A phenylalanine on one strand of the target, a bacterial ACT domain-containing protein, is the most distinctive residue of this site, a large aromatic ring among valines and polar side chains. The binder is a nanobody of 113 residues. All structures and binding effects here come from computation, not experiment.

Target sequence: MKLKQISVFLENRPGVLAELTTLLGEGGVNIRALSIAESRDFGVVRMIVPDPASAAALLGEKGYSIQVVEVLAVEVADEPGGLAKALRALAEERLNVDYLYTFMNKLSENAVIVLRIDNLDFARSVLSKRGFRLLSQEDFSRL

Starting nanobody: EVQLVESGGGVVQPGGSLRLSCVASRIISSILAIAWYRQTPGNQRDWLATIDSSGRTKYADSVKGRFTVSRDNAKNTVYLQMNSLRPEDTALYYCRDIEGIYWGQGTLVTVSS

Backbone model:
């Protein structure tokens, strides 16, 4: 099914990320991908985890403010221009990417980009028709 | 993306009060947090206050005690109550869903005698 990202609101203070990741580790939650968007005064941690519902419940129990967000994950060739090819395909269809982050898929040796994007279903269709491999929540639950 | 529309700005004398509104296009309890910022010409946007999905609030030192952020889930609205306004509070005021990247047009507050 559609990939879920967990976004977590964090104070910008020393050790706050270590606290979060320690809690997740103690709860048996593996983080498959992580990105931090921060300002001077607070941060947003964005994560892909195997079981978003369980992770969200754990974080909510511990008093974290969280949001579950639908995102798109796309494999791209790990070579110069690989990311650009996917982004050009979206831009040609006038799709705006709000943000993205990347990591390496160890099994395939391809890069994976996680995208927050308007009109996610159309974006999926565009990339699929162009031959890109899209990753689902199930792909991340088995990693 | 969540659309947020700011309103309630105007001209007010020093010492006065204003309440700004931030109306959301979807249920605000599902939004991670909404933050208020302000910007004067030639400067970066300054963070003022945040209210998260649980109703917890946090304030910048420069406005603590004078500004209060609150929300009304039934109206999908977040408020910024500004009291004891000073000429230095003159700025364009924004609200923002901190998970997204959207910046609206803002609402202008002018504090002048």
């Amino acid at each position: 099914m559609k990939l879920k990202q967990i976004s977590v609101f964090l104070e910008n203070r020393p050790g706050v990320l270590a606290e979060l990741t320690t809690l997740l580790g103690e709860g048996g939650v593996n983080i498959r991908a992580l990105s931090i968007a921060e300002s001077r005064d607070f941060g947003v941690v964005r994560m892909i985890v195997p079981d978003p519902a369980s992770a969200a419940a754990l974080l909510g129990e511990k008093g974290y403010s969280i949001q579950v967000v639908e995102v798109l994950a796309v494999e791209v060739a790990d070579e110069p221009g690989g990311l650009a090819k996917a982004l050009r395909a979206l831009a040609e269809e006038r799709l705006n990417v709000d943000y993205l982050y990347t990591f390496m898929n160890k099994l395939s040796e391809n890069a994976v980009i996680v995208l927050r994007i308007d009109n996610l279903d159309f974006a999926r269709s565009v990339l699929s028709k162009r031959g890109f491999r899209l990753l689902s929540q199930e792909d991340f639950s088995r990693l | 993306e969540v659309q947020l529309v700011e309103s309630g700005g105007g001209v007010v004398q020093p010492g006065g009060s204003l309440r700004l509104s931030c109306v959301a296009s979807r249920i605000i309890s599902s939004i991670l947090a909404i933050a208020w910022y302000r910007q004067t010409p030639g400067n970066q946007r300054d963070w003022l206050a945040t209210i998260d999905s649980s109703g917890r609030t946090k304030y910048a030192d420069s406005v603590k005690g004078r500004f209060t952020v609150s929300r009304d889930n039934a109206k999908n609205t977040v408020y910024l109550q500004m009291n004891s306004l000073r000429p230095e509070d003159t700025a364009l005021y924004y609200c923002r869903d901190i998970e997204g990247i959207y910046w609206g047009q803002g609402t202008l507050v002018t504090v002048s005698s």

Residues are numbered sequentially along each chain, not by an antibody scheme. The phenylalanine is target F9, and every replacement is in the nanobody.

## Design 1

Problem. What does L32F, in CDR1, do to the starting design?

Solution. It is predicted to destabilize the complex severely. L32 nestles against target S7, V8, F9, V44, S65, I66 and Q67, and its backbone hydrogen-bonds to Q67. With phenylalanine, no reliable binding arrangement emerges. A rigid ring may suit this closely surrounded spot less well than a branched aliphatic chain.

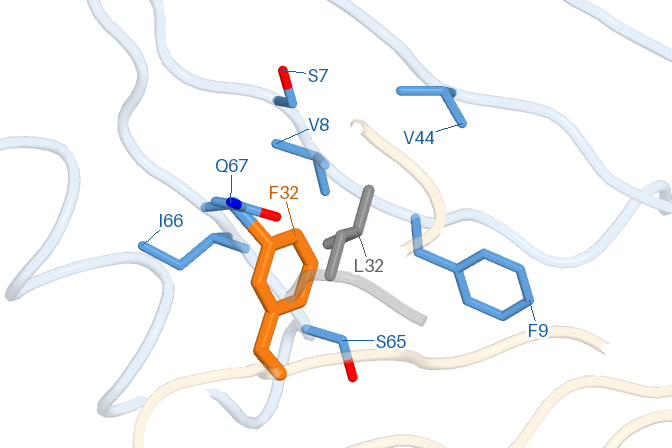
L32F among target S7, V8, F9, V44 and S65 to Q67, with the old side chain gray, the new one orange and target residues blue. In every panel, a dashed line is a polar contact in that particular model; some don't hold up in repeat predictions, and the text doesn't count them.

## Design 2

Problem. How does D52N, in CDR2, compare with the start?

Solution. Predicted affinity is much lower. D52 rests against target S65 and hydrogen-bonds to it, while the variant cannot be placed with confidence. Asparagine is similar in size and can also form hydrogen bonds, so this contact does not explain the drop.

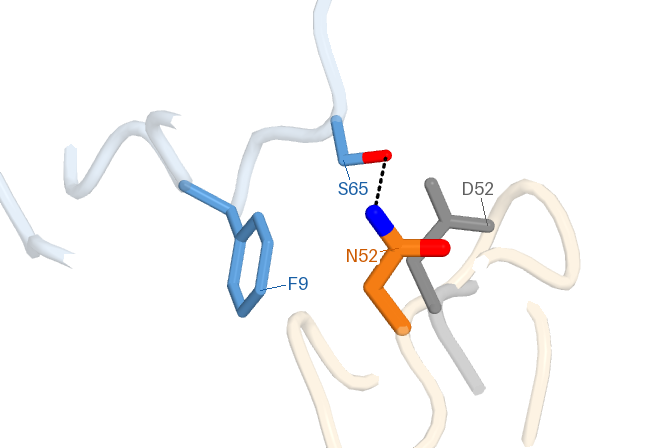
D52N with target F9 and S65.

## Design 3

Problem. Does the isomer swap I98L, in CDR3, matter?

Solution. Yes, it comes out behind in the prediction. I98 lies against target F9, F42 and V44, whereas leucine reaches only the phenylalanines. The nanobody shifts, gaining hydrogen bonds to target Q67 and I66 but pulling its L32 off S7, V8 and F9. The new bonds apparently do not repay the lost packing.

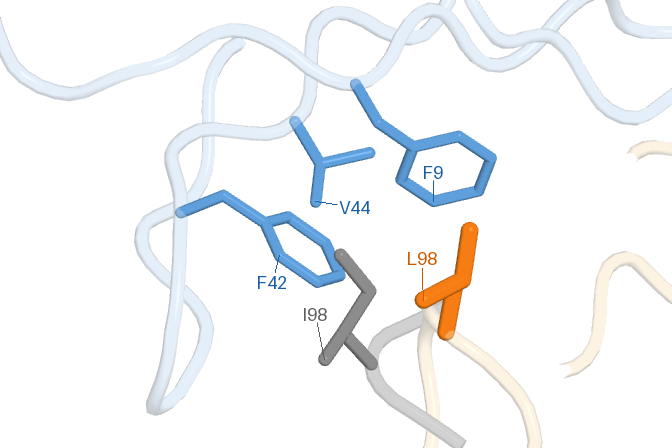
I98L with target F9, F42 and V44.

## Design 4

Problem. What follows from E99P, also in CDR3?

Solution. The design falls far behind in the prediction. Nanobody E99 hydrogen-bonds to target Q5, S7 and Y99, and holds target R46 through both a salt bridge and a backbone hydrogen bond. Proline has no charge, polar side chain or backbone NH, and it constrains the loop. Any of these could be why no dependable pose is found.

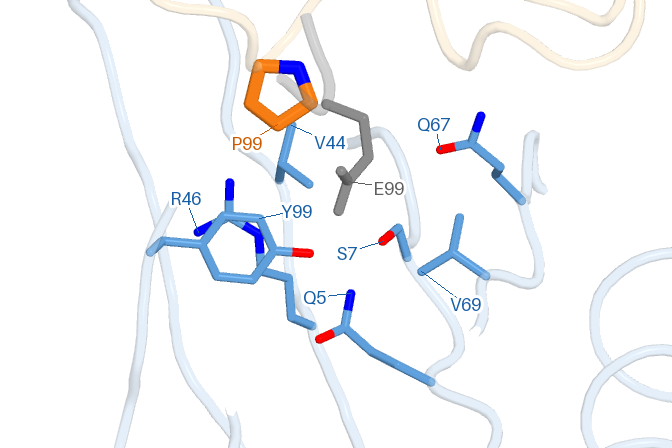
E99P with target Q5, S7, R46, Y99 and their neighbours.

## Design 5

Problem. How does I31P fare in CDR1?

Solution. Predicted affinity is lower. I31 only grazes target Q67, and proline makes no lasting contact. However, the nanobody moves: its L32 leaves target S7, V8 and F9, and its D46 approaches the like-charged target D41. Proline probably reshapes the backbone that presents L32.

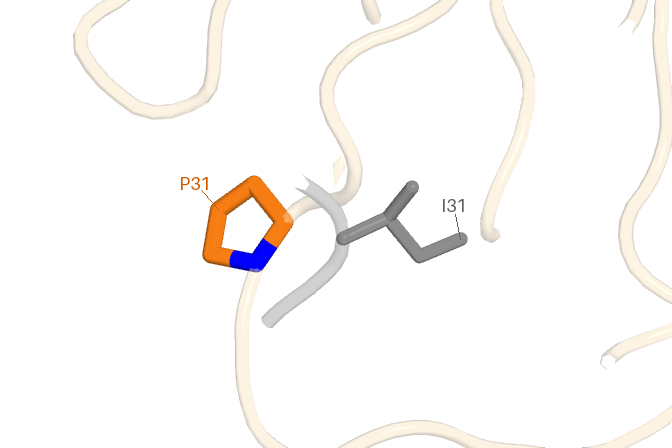
I31P, with the earlier binder overlaid on the new pose and no target residue near enough to draw.

## Design 6

Problem. What is the effect of the small, polar replacement L32S?

Solution. It is predicted to destabilize the complex greatly, and no trustworthy pose remains. Serine is presumably too short and polar to cover target V8, F9, V44 and I66 as leucine does. With design 1, this suggests a need for a particular size and shape.

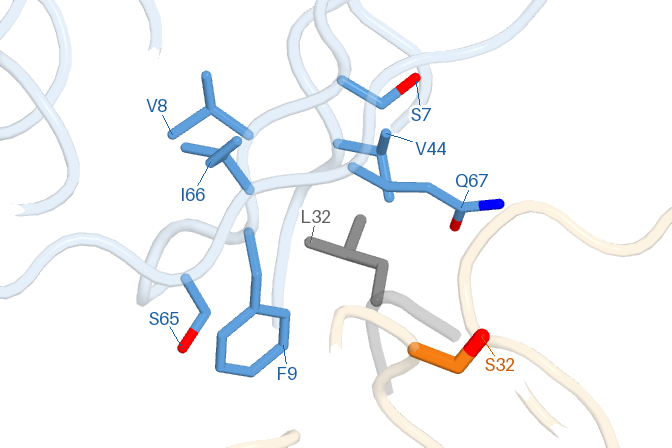
L32S overlaid on the earlier design's pose, with target S7, V8, F9, V44 and S65 to Q67.

## Design 7

Problem. What does S30T, adding a methyl group in CDR1, change?

Solution. The design comes out behind in the prediction. Serine and threonine both merely brush target Q67, so the contacts offer no explanation.

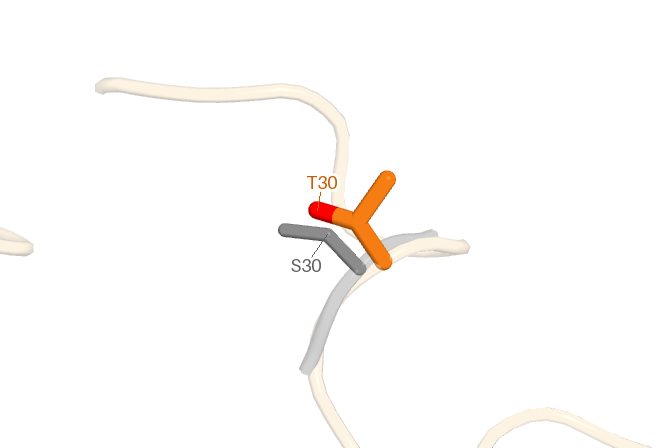
S30T, with no target residue close enough to be shown.

## Design 8

Problem. How does the complex respond to T50D in CDR2?

Solution. The replacement is predicted to destabilize it. T50 leans on target F9, while aspartate hydrogen-bonds to S65 instead. The nanobody shifts and picks up contacts with target F42 and Q67, but its L32 again loses S7, V8 and F9. A carboxylate is likely a poor neighbour for the aromatic ring. The starting nanobody remains the best design so far.

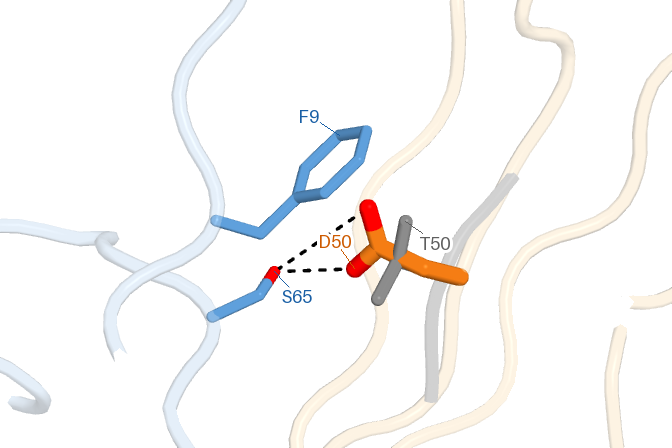
T50D with target F9 and S65, the earlier binder overlaid on the new pose.

## Design 9

Problem. Where does K58L, in CDR2, leave predicted affinity?

Solution. It is higher. K58 hardly reaches target E11, despite their opposite charges, whereas leucine packs against both E11 and F9. Nonpolar contact with the ring seems worth more than a loosely placed charge. K58L is carried forward.

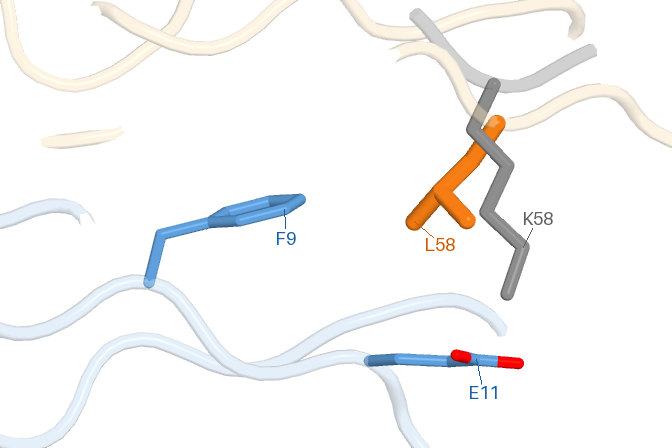
K58L with target F9 and E11.

## Design 10

Problem. What happens when S54R joins K58L in CDR2?

Solution. The design comes out ahead in the prediction. S54 hydrogen-bonds to target S65. Arginine stretches along target G63, Y64 and S65 and hydrogen-bonds to the backbone of G60 and Y64. Its length and hydrogen-bond donors plausibly suit the carbonyl oxygens where a helix gives way to a loop. K58L+S54R becomes the best design so far.

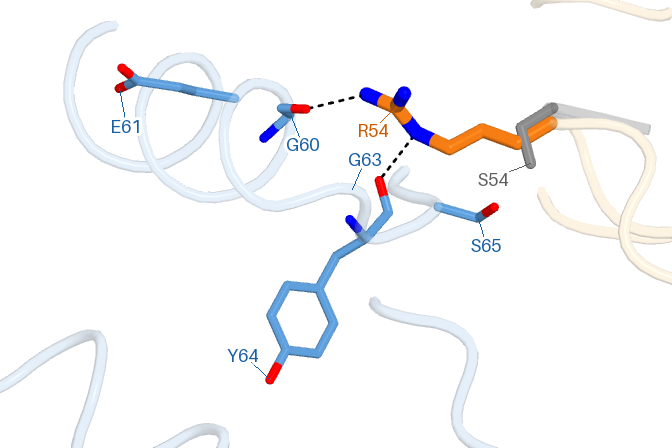
S54R with target G60, E61, G63, Y64 and S65.

## Design 11

Problem. How does L32F behave on top of K58L+S54R?

Solution. Predicted affinity is far lower. This time a pose is obtained, and phenylalanine touches the same target residues as leucine, keeping the backbone bond to Q67. Elsewhere, nanobody R54 loses its packing on target S65, and nanobody E99 its hydrogen bond to target Q5. The bulkier ring may fit only at the expense of other contacts.

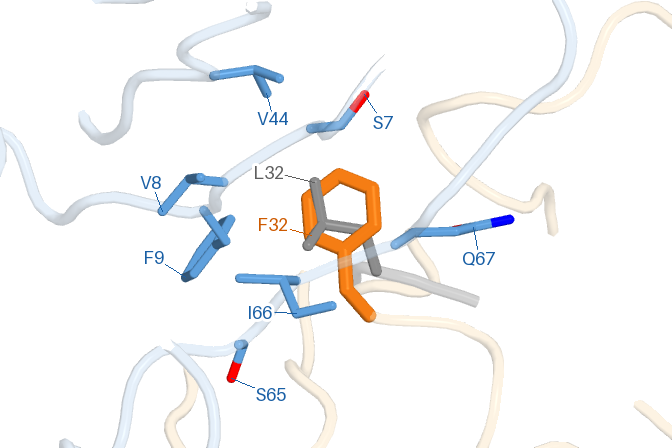
L32F in the K58L+S54R design, with target S7, V8, F9, V44 and S65 to Q67.

## Design 12

Problem. What does D52L do to the best design so far?

Solution. Predicted affinity is about unchanged, and D52 stays. Leucine keeps aspartate's packing against target F9 and S65 but cannot hydrogen-bond. Nanobody A33 and T50 also lose contact with F9, and R54 loses its bond to the target Y64 backbone. Charge at position 52 therefore seems dispensable here, which leaves D52N, tried on an earlier design, unexplained.

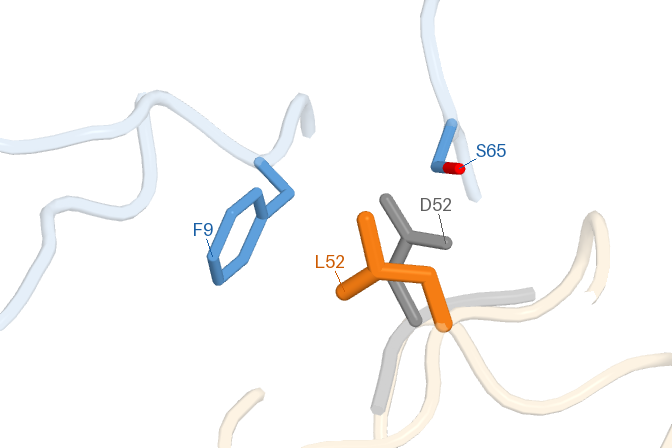
D52L with target F9 and S65.

## Design 13

Problem. How does L32Y compare with the best design so far?

Solution. It comes out far behind in the prediction, with no convincing pose. Tyrosine adds a hydroxyl to phenylalanine's bulk, and probably cannot match leucine's fit beside target V8, F9 and V44.

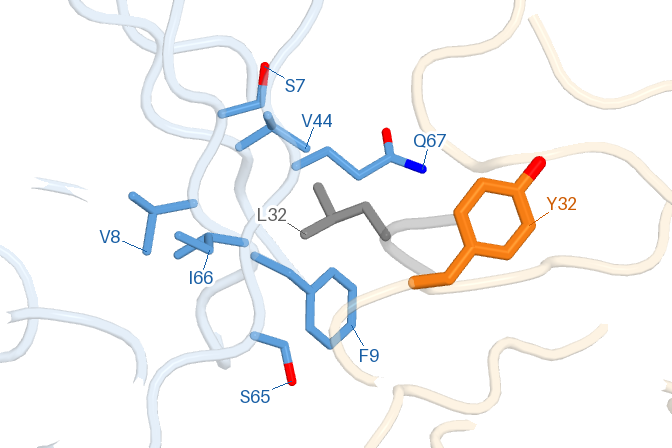
L32Y with target S7, V8, F9, V44 and S65 to Q67.

## Design 14

Problem. What comes of I101N in CDR3?

Solution. It is predicted to stabilize the complex. I101 presses against target D98, while asparagine has no persistent target contact. Nanobody E99 gains packing on target Q67, though nanobody I98 lets go of target F9 and V44. Removing a hydrophobic group from beside a carboxylate may help, but the contacts do not clearly account for the gain. I101N is kept.

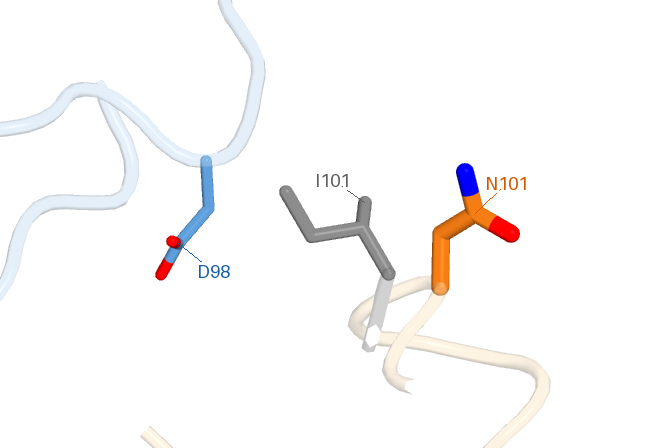
I101N with target D98.

## Design 15

Problem. What does S30V, in CDR1, do to K58L+S54R+I101N?

Solution. It comes out about level in the prediction and is not adopted. Valine, like serine, only skims target Q67. Since valine and threonine are similarly shaped, branching alone is unlikely to explain design 7.

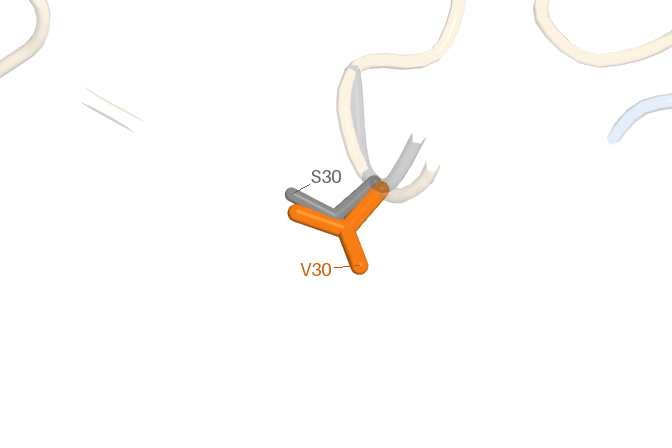
S30V, with no target residue near enough to appear.

## What the predictions favor

The best design overall is S54R+K58L+I101N, with a confidently modelled interface and much higher predicted affinity than the start.

Final nanobody: EVQLVESGGGVVQPGGSLRLSCVASRIISSILAIAWYRQTPGNQRDWLATIDSRGRTLYADSVKGRFTVSRDNAKNTVYLQMNSLRPEDTALYYCRDIEGNYWGQGTLVTVSS

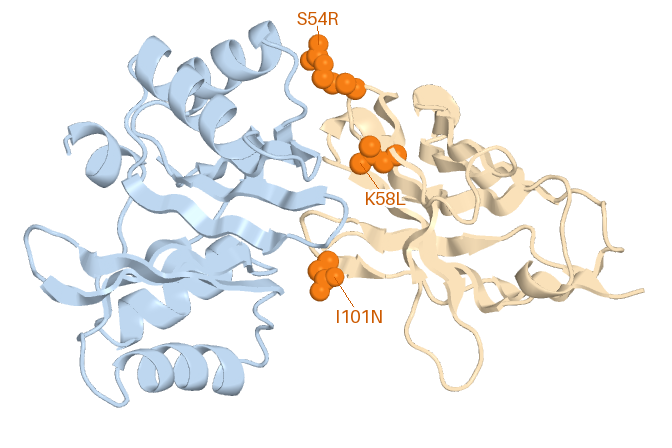
The whole final complex, with the target pale blue, the nanobody pale orange and the replaced side chains as orange spheres.

The predictions favor uncharged packing around target F9, with leucine at nanobody positions 32 and 58 and threonine over aspartate at 50. Isoleucine is preferred to leucine at 98, which in the final model rests on target F42.

Around this core, they favor polar groups that reach their partners. Nanobody E99 bonds to target Q5, S7 and Y99 and, in the final model, forms salt bridges with R46 and R116. Nanobody R54 lies along target G63 to S65, its backbone partner now being G63. Near target D98, asparagine is preferred to isoleucine at nanobody position 101, and position 52 accepts aspartate or leucine.

The replacements to avoid, by these predictions, are aromatics or serine at 32, proline at 31 or 99 and, for unclear reasons, asparagine at 52 and threonine at 30. Every shift that draws L32 away from target S7, V8 and F9 comes with lower predicted affinity, even when new hydrogen bonds form.